A minibinder against a universal stress protein from Loktanella salsilacus

An arginine stood on a loop at one side of the binding site, offering both a positive charge and a long aliphatic stem. It belonged to the target, a nucleotide-binding universal stress protein of the UspA family from Loktanella salsilacus, and the binder set against it was a 63-residue minibinder. Nothing was assayed; all structures and all effects on binding were predicted by a model.

Target sequence: MITKVMVCFDGSDHAVSALLNAADLAQKYQAALDVATVMHIDMNAIAVGGSAVMIPIHEEEAKANAEAILENAAKLVQEAGYAAPSVHVLRGTPAEAILEHAKLTNADMIVAGRRGYGTLRGMLVGSVSQKLIAHATCPVLIT

Starting binder sequence: SREAARRLARDVKEVAERNAIDGNSDFILAVPGEDPDAPPVYVNLYLFTDKDGVLTEEIYVIQ

The two are predicted to dock like this:
Amino acid sequence: MITKVMVCFDGSDHAVSALLNAADLAQKYQAALDVATVMHIDMNAIAVGGSAVMIPIHEEEAKANAEAILENAAKLVQEAGYAAPSVHVLRGTPAEAILEHAKLTNADMIVAGRRGYGTLRGMLVGSVSQKLIAHATCPVLIT
Amino acid sequence: SREAARRLARDVKEVAERNAIDGNSDFILAVPGEDPDAPPVYVNLYLFTDKDGVLTEEIYVIQ
Repeated sequence: MITKVMVCFDGSDHAVSALLNAADLAQKYQAALDVATVMHIDMNAIAVGGSAVMIPIHEEEAKANAEAILENAAKLVQEAGYAAPSVHVLRGTPAEAILEHAKLTNADMIVAGRRGYGTLRGMLVGSVSQKLIAHATCPVLIT
Repeated sequence: SREAARRLARDVKEVAERNAIDGNSDFILAVPGEDPDAPPVYVNLYLFTDKDGVLTEEIYVIQ
């Protein structure tokens, strides 16, 4: 029984197709739609007592960008005629953050866009999507 | 199970057809088995329109 569909959305044009397919599936199952994006945080090395220390920079800007991506995702879903989704900003390494969020929220399905360019009969699957396929404990749909 | 994966693949196919542009859509569906140490069941679906405009699909189950 599918009651929660999680979709990974990075704001790219390729991700819009995955978003709308996920929303359609969620409506078909009368399931909740959860849209997640992984926050990109720049790290910079500085010297402290002769050692290099990694310090996050532009974290507030990265959070604002992630929130804007999710606001646009919610707008796109509702403009297509689907119910408003839940949205979440995730932190950390993309595949690991997505897998952890899916377990914590009991997602019944993960939807993600493919990365790279391929022919109509061949698909290039990005490294994040490959890790989701290999490690998820629920179905993964790459569209 | 393979039956559950096929049922989900049929639902995905219906959605893909509804949202397809010019009849072209593809996807990869990976369904984990009940054994967490076993590889997932893969279902590849390629949707394309032949020269006569007929929607054609190919479904593969790969482990």

In the starting complex, that arginine, R121, met Y46, F48 and E58 of the binder. The binder's first helix lay along the target helix carrying N21, D24, L25, K28 and Y29, while its first strand made backbone hydrogen bonds to target V140 and I142. Each trial altered the best design so far, here called the parent sequence.

Trial 1. The binder was changed from E to Y at position 34 and from V to T at position 41. According to the structural model, the pair increased binding to the target. Both residues sat in loops, and neither held a steady target contact before or after. Elsewhere, binder L8 reached target I2, while binder D26 lost its salt bridge to target R114 and binder Y42 left target I133. These shifts did not clearly explain the gain, and neither edit could be credited alone. Both were carried forward.

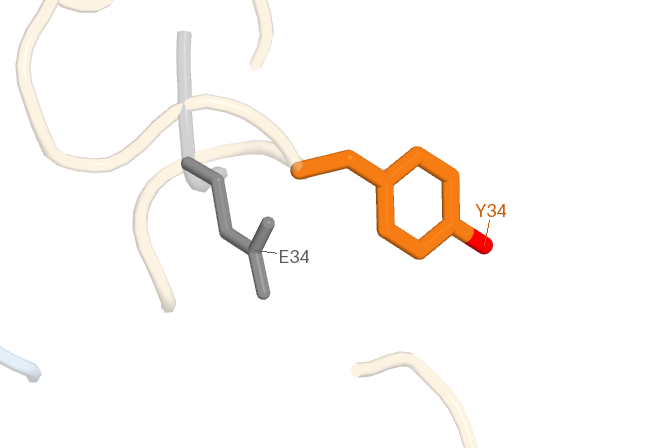
E to Y at position 34, with the old side chain gray and the new one orange; target residues, blue in the close-ups, are too distant to appear here. These views use one predicted model apiece and draw its polar contacts as dashes; some don't hold up in repeat predictions, and the text doesn't count them.

Trial 2. The edit was R to L at position 18, in the first helix. On the model's reading, it seemed to hurt binding. Binder R18 had formed a salt bridge with target D24, whereas leucine found no steady partner. A shorter, uncharged side chain cannot answer a carboxylate, so the missing charge pair was the likely cause. The parent sequence kept R18.

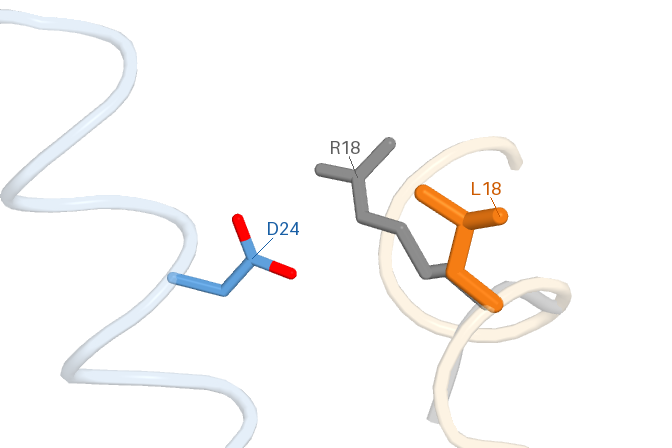
R to L at position 18, shown with target D24.

Trial 3. Within the binder, the change from P to L at position 40 left predicted affinity about the same. Neither side chain at this loop position had a steady hold on the target. Proline restricts the backbone more than leucine does, but that restraint apparently mattered little here. The edit was not kept.

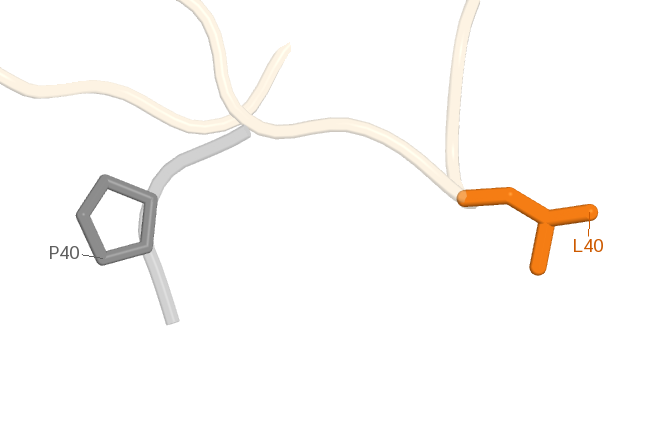
P to L at position 40, with the old binder laid onto the new pose and no target residue near enough to draw.

Trial 4. The second strand was changed from D to Y at position 50. By the model's reckoning, this variant was a stronger binder than the parent sequence. The aspartate had made no steady contact, and the tyrosine only grazed target M123. Other binder residues, however, settled against the same stretch of the target: D26 against M123, T49 against R121 and K51 against G122. Replacing a carboxylate with an aromatic ring may have helped the strand lie beside the nonpolar methionine, with much of the benefit coming through its neighbors. Y50 joined the parent sequence.

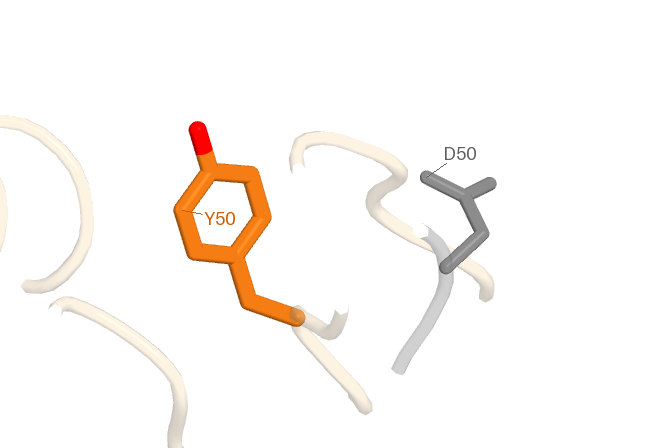
D to Y at position 50, with the old binder laid onto the new pose and no target residue near enough to draw.

Trial 5. Introduced together into the parent sequence, E to R at position 3 and V to T at position 61 produced a predicted loss in binding. Neither site, one in the first helix and one in the third strand, had a steady target contact in either form. Binder D26 regained its salt bridge to target R114 and binder F27 met target N21, but binder V12, V31 and T49 drew away from target L25, P139 and R121, respectively. Any effect was presumably indirect, and the trial could not apportion it. Both edits were dropped.

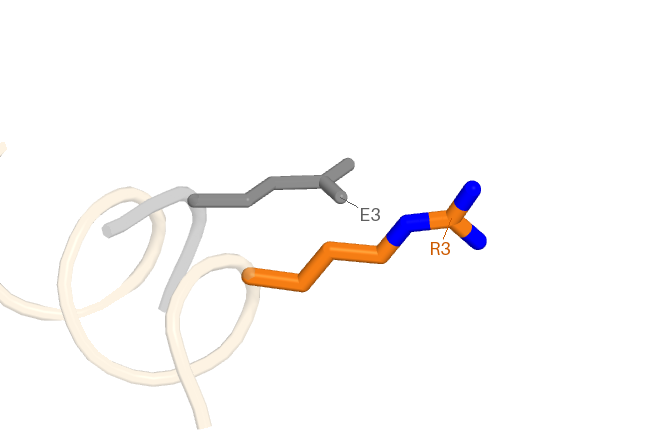
E to R at position 3, with no target residue in drawing range.

Trial 6. The variant with V to I at position 15 was expected to be about as able to bind as the parent sequence. Like valine, isoleucine rested against N21, D24 and L25 of the target helix. The pocket appeared to accept a slightly larger branched hydrocarbon without offering it a new partner. V15 stayed.

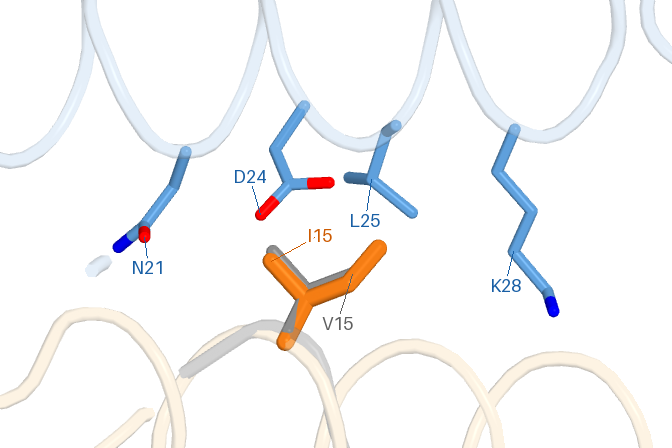
V to I at position 15, shown with target N21, D24, L25 and K28.

Trial 7. The edits were T to I at position 49, in the second strand, and E to Y at position 58, in the third. According to the structural model, they left binding essentially unaffected. I49 kept the threonine's contact with target R121 and extended to M123. Y58 still lay against R121 but could not form the glutamate's salt bridge. Elsewhere, binder I28 gained contact with target I142, while binder N24 and K51 lost their links to target R114 and G122. Added nonpolar contact may have offset the lost charge pair, or neither may have counted for much. Neither edit was retained.

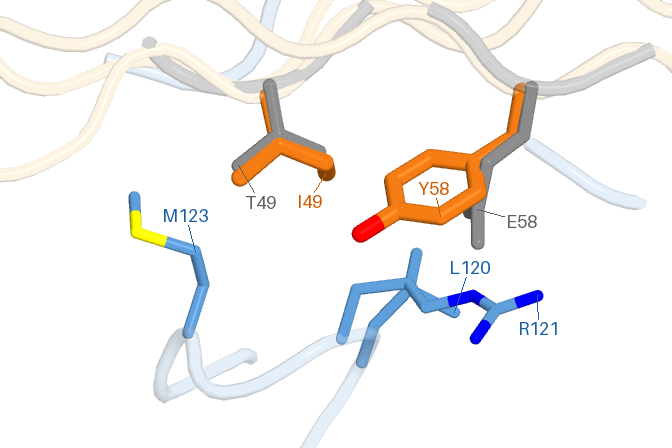
T to I at position 49 and E to Y at position 58, shown with target L120, R121 and M123.

Trial 8. This trial combined D to N at position 35 with Y to D at position 50, and in the prediction the combination seemed to weaken binding. Loop position 35 had no steady target contact with either residue. Restoring D50 removed the light touch on target M123, and binder T49 and K51 lost the contacts that had arrived with the tyrosine, although binder N44 and Y46 found target I133. This agreed with trial 4, but a contribution from N35 could not be excluded. The parent sequence stood.

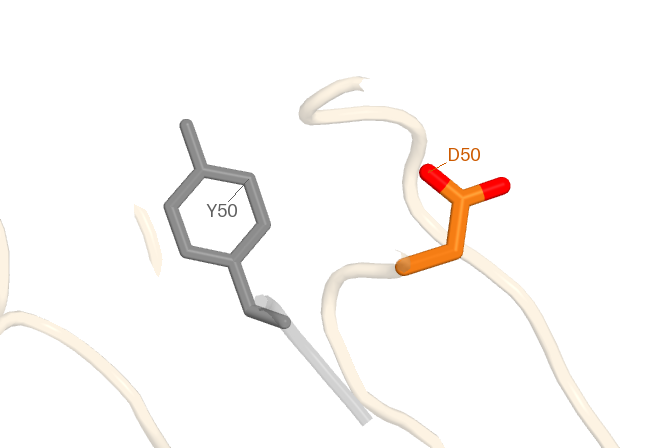
Y to D at position 50, with the old binder laid onto the new pose and no target residue near enough to draw.

Trial 9. Made alone within the binder, the change from V to T at position 61 decreased its predicted affinity. The position again had no steady target contact. As in trial 5, binder F27 met target N21 while binder V12 and V31 parted from target L25 and P139; the hydrogen bond from binder N24 to target R114 also went. Exchanging a methyl for a hydroxyl may have disturbed the binder's own packing, though the contacts did not establish this. The edit was set aside.

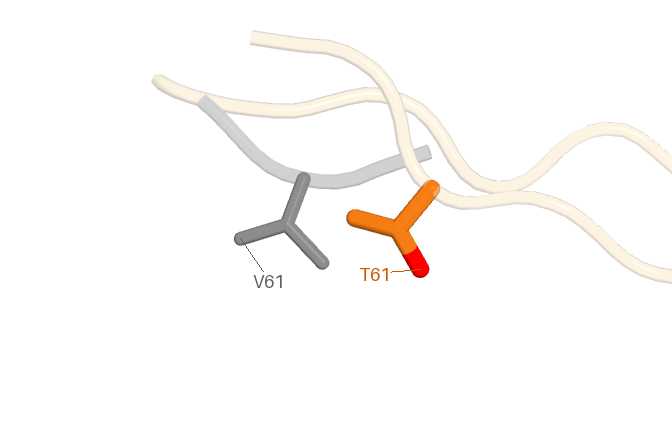
V to T at position 61, with the old binder laid onto the new pose and no target residue near enough to draw.

Trial 10. The other edit of trial 5, E to R at position 3, was also made alone. By the model's reckoning, it gave a weaker binder than the parent sequence. Neither residue engaged the target steadily. Among scattered shifts, binder L45 gained contact with target L120 as binder I28 lost it, and binder T49 left target R121. A glutamate near the start of a helix suits the helix dipole better than an arginine does, which offered a possible explanation within the binder itself. E3 remained.

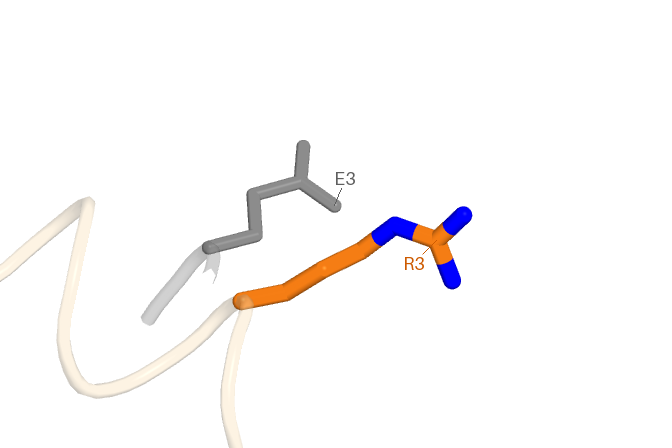
E to R at position 3, with no target residue close enough to show.

Trial 11. Introduced into the second strand of the parent sequence, T to I at position 49 and K to I at position 51 produced no net change in computed binding. I49 leaned on target R121 as threonine had. I51 preserved the lysine's contact with target M123 but gave up its hold on G122, including a hydrogen bond to the backbone. As in trial 7, making this edge more hydrophobic seemed to bring no overall advantage. Both edits were discarded.

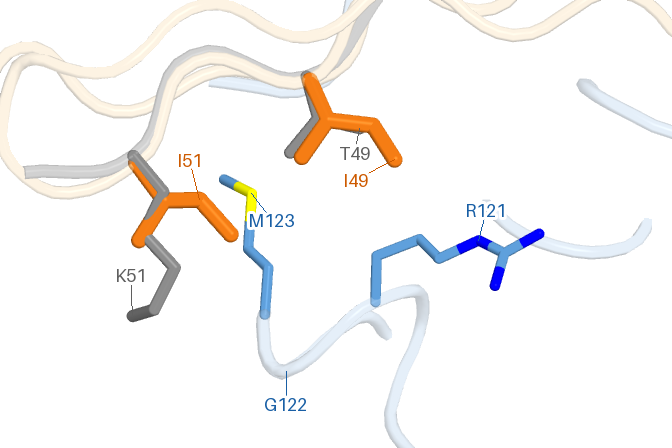
K to I at position 51 and T to I at position 49, shown with target R121, G122 and M123.

Trial 12. The variant with G to Y at position 33 and V to T at position 61 was predicted to be better able to bind the target. Neither position had a steady target contact before or after. Binder I62 came to rest on target A134, while binder E58 lost its close packing with target R121. Since T61 alone had been unfavorable in the same parent sequence, the gain probably came from Y33, by itself or in concert with T61. Replacing glycine may have stiffened the loop after the first strand, but the contacts left the mechanism open. Both edits were carried forward.

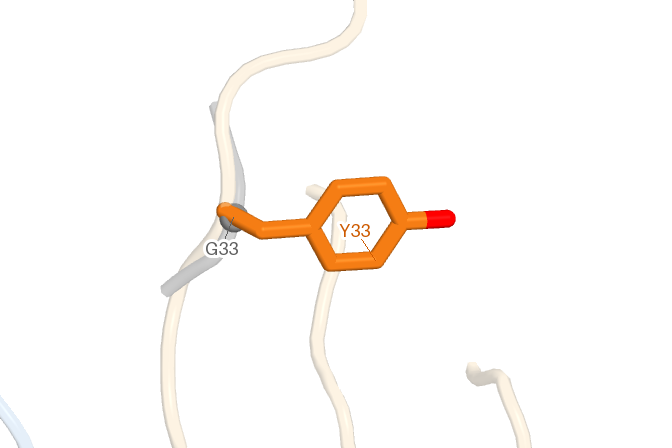
G to Y at position 33, with no target residue in drawing range.

Trial 13. The edits were V to Q at position 15 and I to L at position 28. According to the structural model, they greatly decreased binding. Q15 made hydrogen bonds to target N21 and D24, but binder N19 lost its own bond to D24 and binder V12 left target L25. In the first strand, L28 kept the backbone pairing with target I142 but no longer reached L120 or M123, and binder V31 separated from target P139. New polar bonds apparently did not repay the lost packing, though the damage could not be assigned to one edit. Neither was kept.

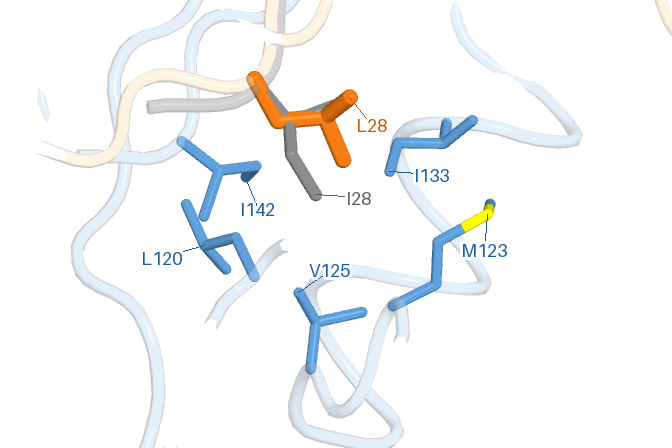
I to L at position 28, shown with target L120, M123, V125, I133 and I142.

Trial 14. The first helix received L to I at position 8 and V to H at position 15. On the model's reading, the pair seemed to hurt binding severely. Binder L8 had spanned target I2, Y29, M109 and P139; isoleucine, which branches closer to the backbone, retained only I2. H15 preserved the valine's contacts and added hydrogen bonds to target N21 and D24, while binder N19 lost its bond to N21. Binder E14 paired with target K28, but binder R18 also came close to that like charge. Poorer filling at position 8, a polar residue competing with N19, or both could have been responsible. The parent sequence was unchanged.

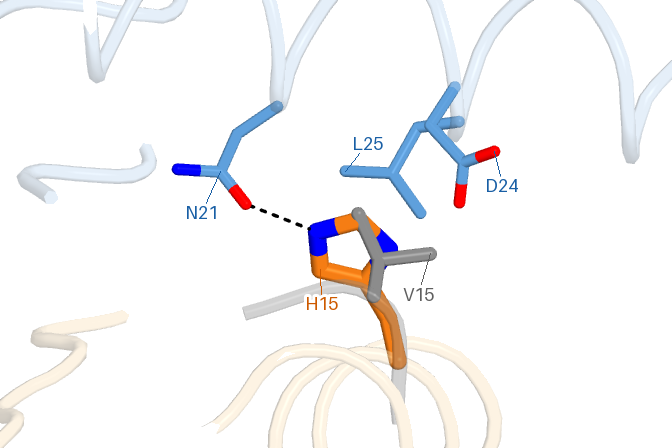
V to H at position 15, shown with target N21, D24 and L25.

Trial 15. Within the binder, changing I to Y at position 21 and I to M at position 28 did not appreciably alter predicted affinity. In its loop, Y21 kept contact with target S17 but lost V16. M28 maintained the backbone pairing with target I142 and the contacts with L120 and M123, and its longer, flexible chain also reached V125. A small loss at one site may have balanced a small gain at the other. The edits were not adopted.

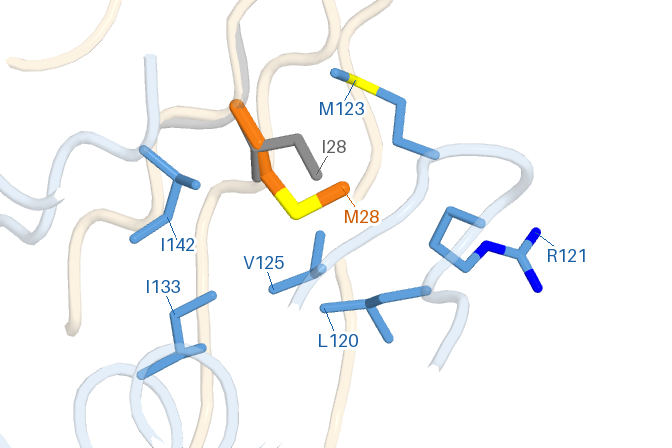
I to M at position 28, shown with target L120, R121, M123, V125, I133 and I142.

Trial 16. The edits were D to N at position 11 and I to V at position 28. By the model's reckoning, the variant was about as good a binder as the parent sequence. N11 still lay against target K28 and Y29 and hydrogen-bonded to Y29. Its salt bridge to K28 was gone, but binder E14 formed one, perhaps in compensation, and binder R18 moved near that lysine. V28 kept the backbone pairing and target M123 while losing L120, which suggested that the L120 contact alone did not explain trial 13. Neither edit was kept.

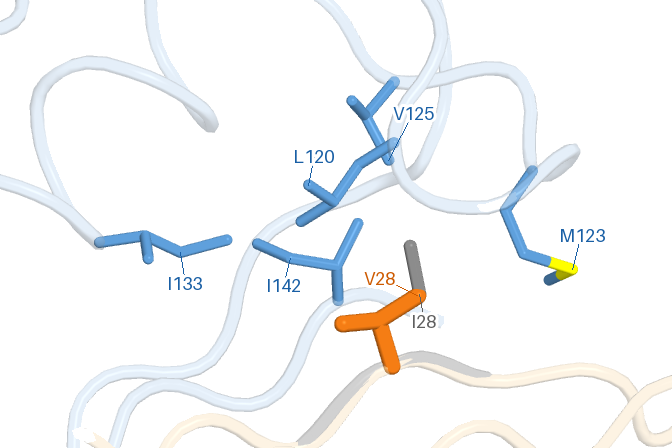
I to V at position 28, shown with target L120, M123, V125, I133 and I142.

The best design was the one from trial 12, predicted to bind far better than the start and with a confidently modelled interface. It carried Y33, Y34, T41, Y50 and T61, none of which made a firm target contact in the final complex, so their benefit was presumably indirect.

Final binder sequence: SREAARRLARDVKEVAERNAIDGNSDFILAVPYYDPDAPPTYVNLYLFTYKDGVLTEEIYTIQ

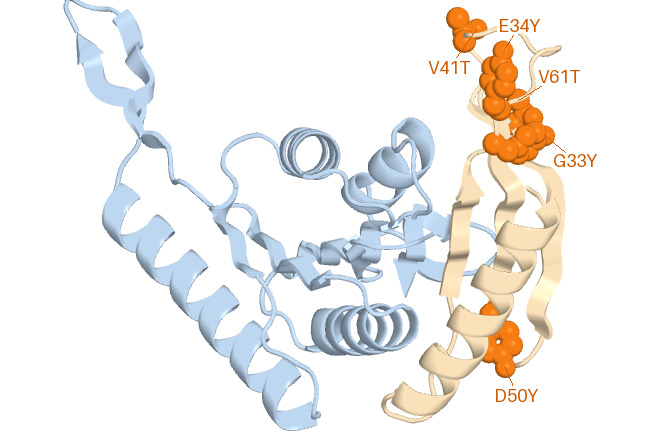
The whole final complex, with the target pale blue, the binder pale orange and the side chains that differ from the start as orange spheres.

For this target, the predictions favored a binder helix with a nonpolar center and a polar rim. Binder L8 filled the patch formed by target I2, Y29, M109 and P139, V12 covered target L25 and L141, and position 15 accepted valine or isoleucine beside target L25. At the rim, binder R18 supplied a positive charge for target D24, N19 hydrogen-bonded to target N21 and D24, and position 11 bonded to target Y29 as either aspartate or asparagine.

The predictions also favored keeping the largely hydrophobic stretch from binder F27 to P32 against target residues 137 to 143, with backbone bonds from positions 28 and 30. Isoleucine, methionine and valine at position 28 all retained target M123 and appeared acceptable. Near that methionine, tyrosine was preferred to aspartate at binder position 50, whereas the salt bridge from binder E58 to target R121 seemed replaceable.

The changes to avoid, on these predictions, were leucine at position 18, arginine at position 3 and threonine at position 61 without Y33. The largest predicted losses came when a polar residue at position 15 accompanied a swap between leucine and isoleucine at position 8 or 28, so that new hydrogen bonds arrived as nonpolar packing was lost.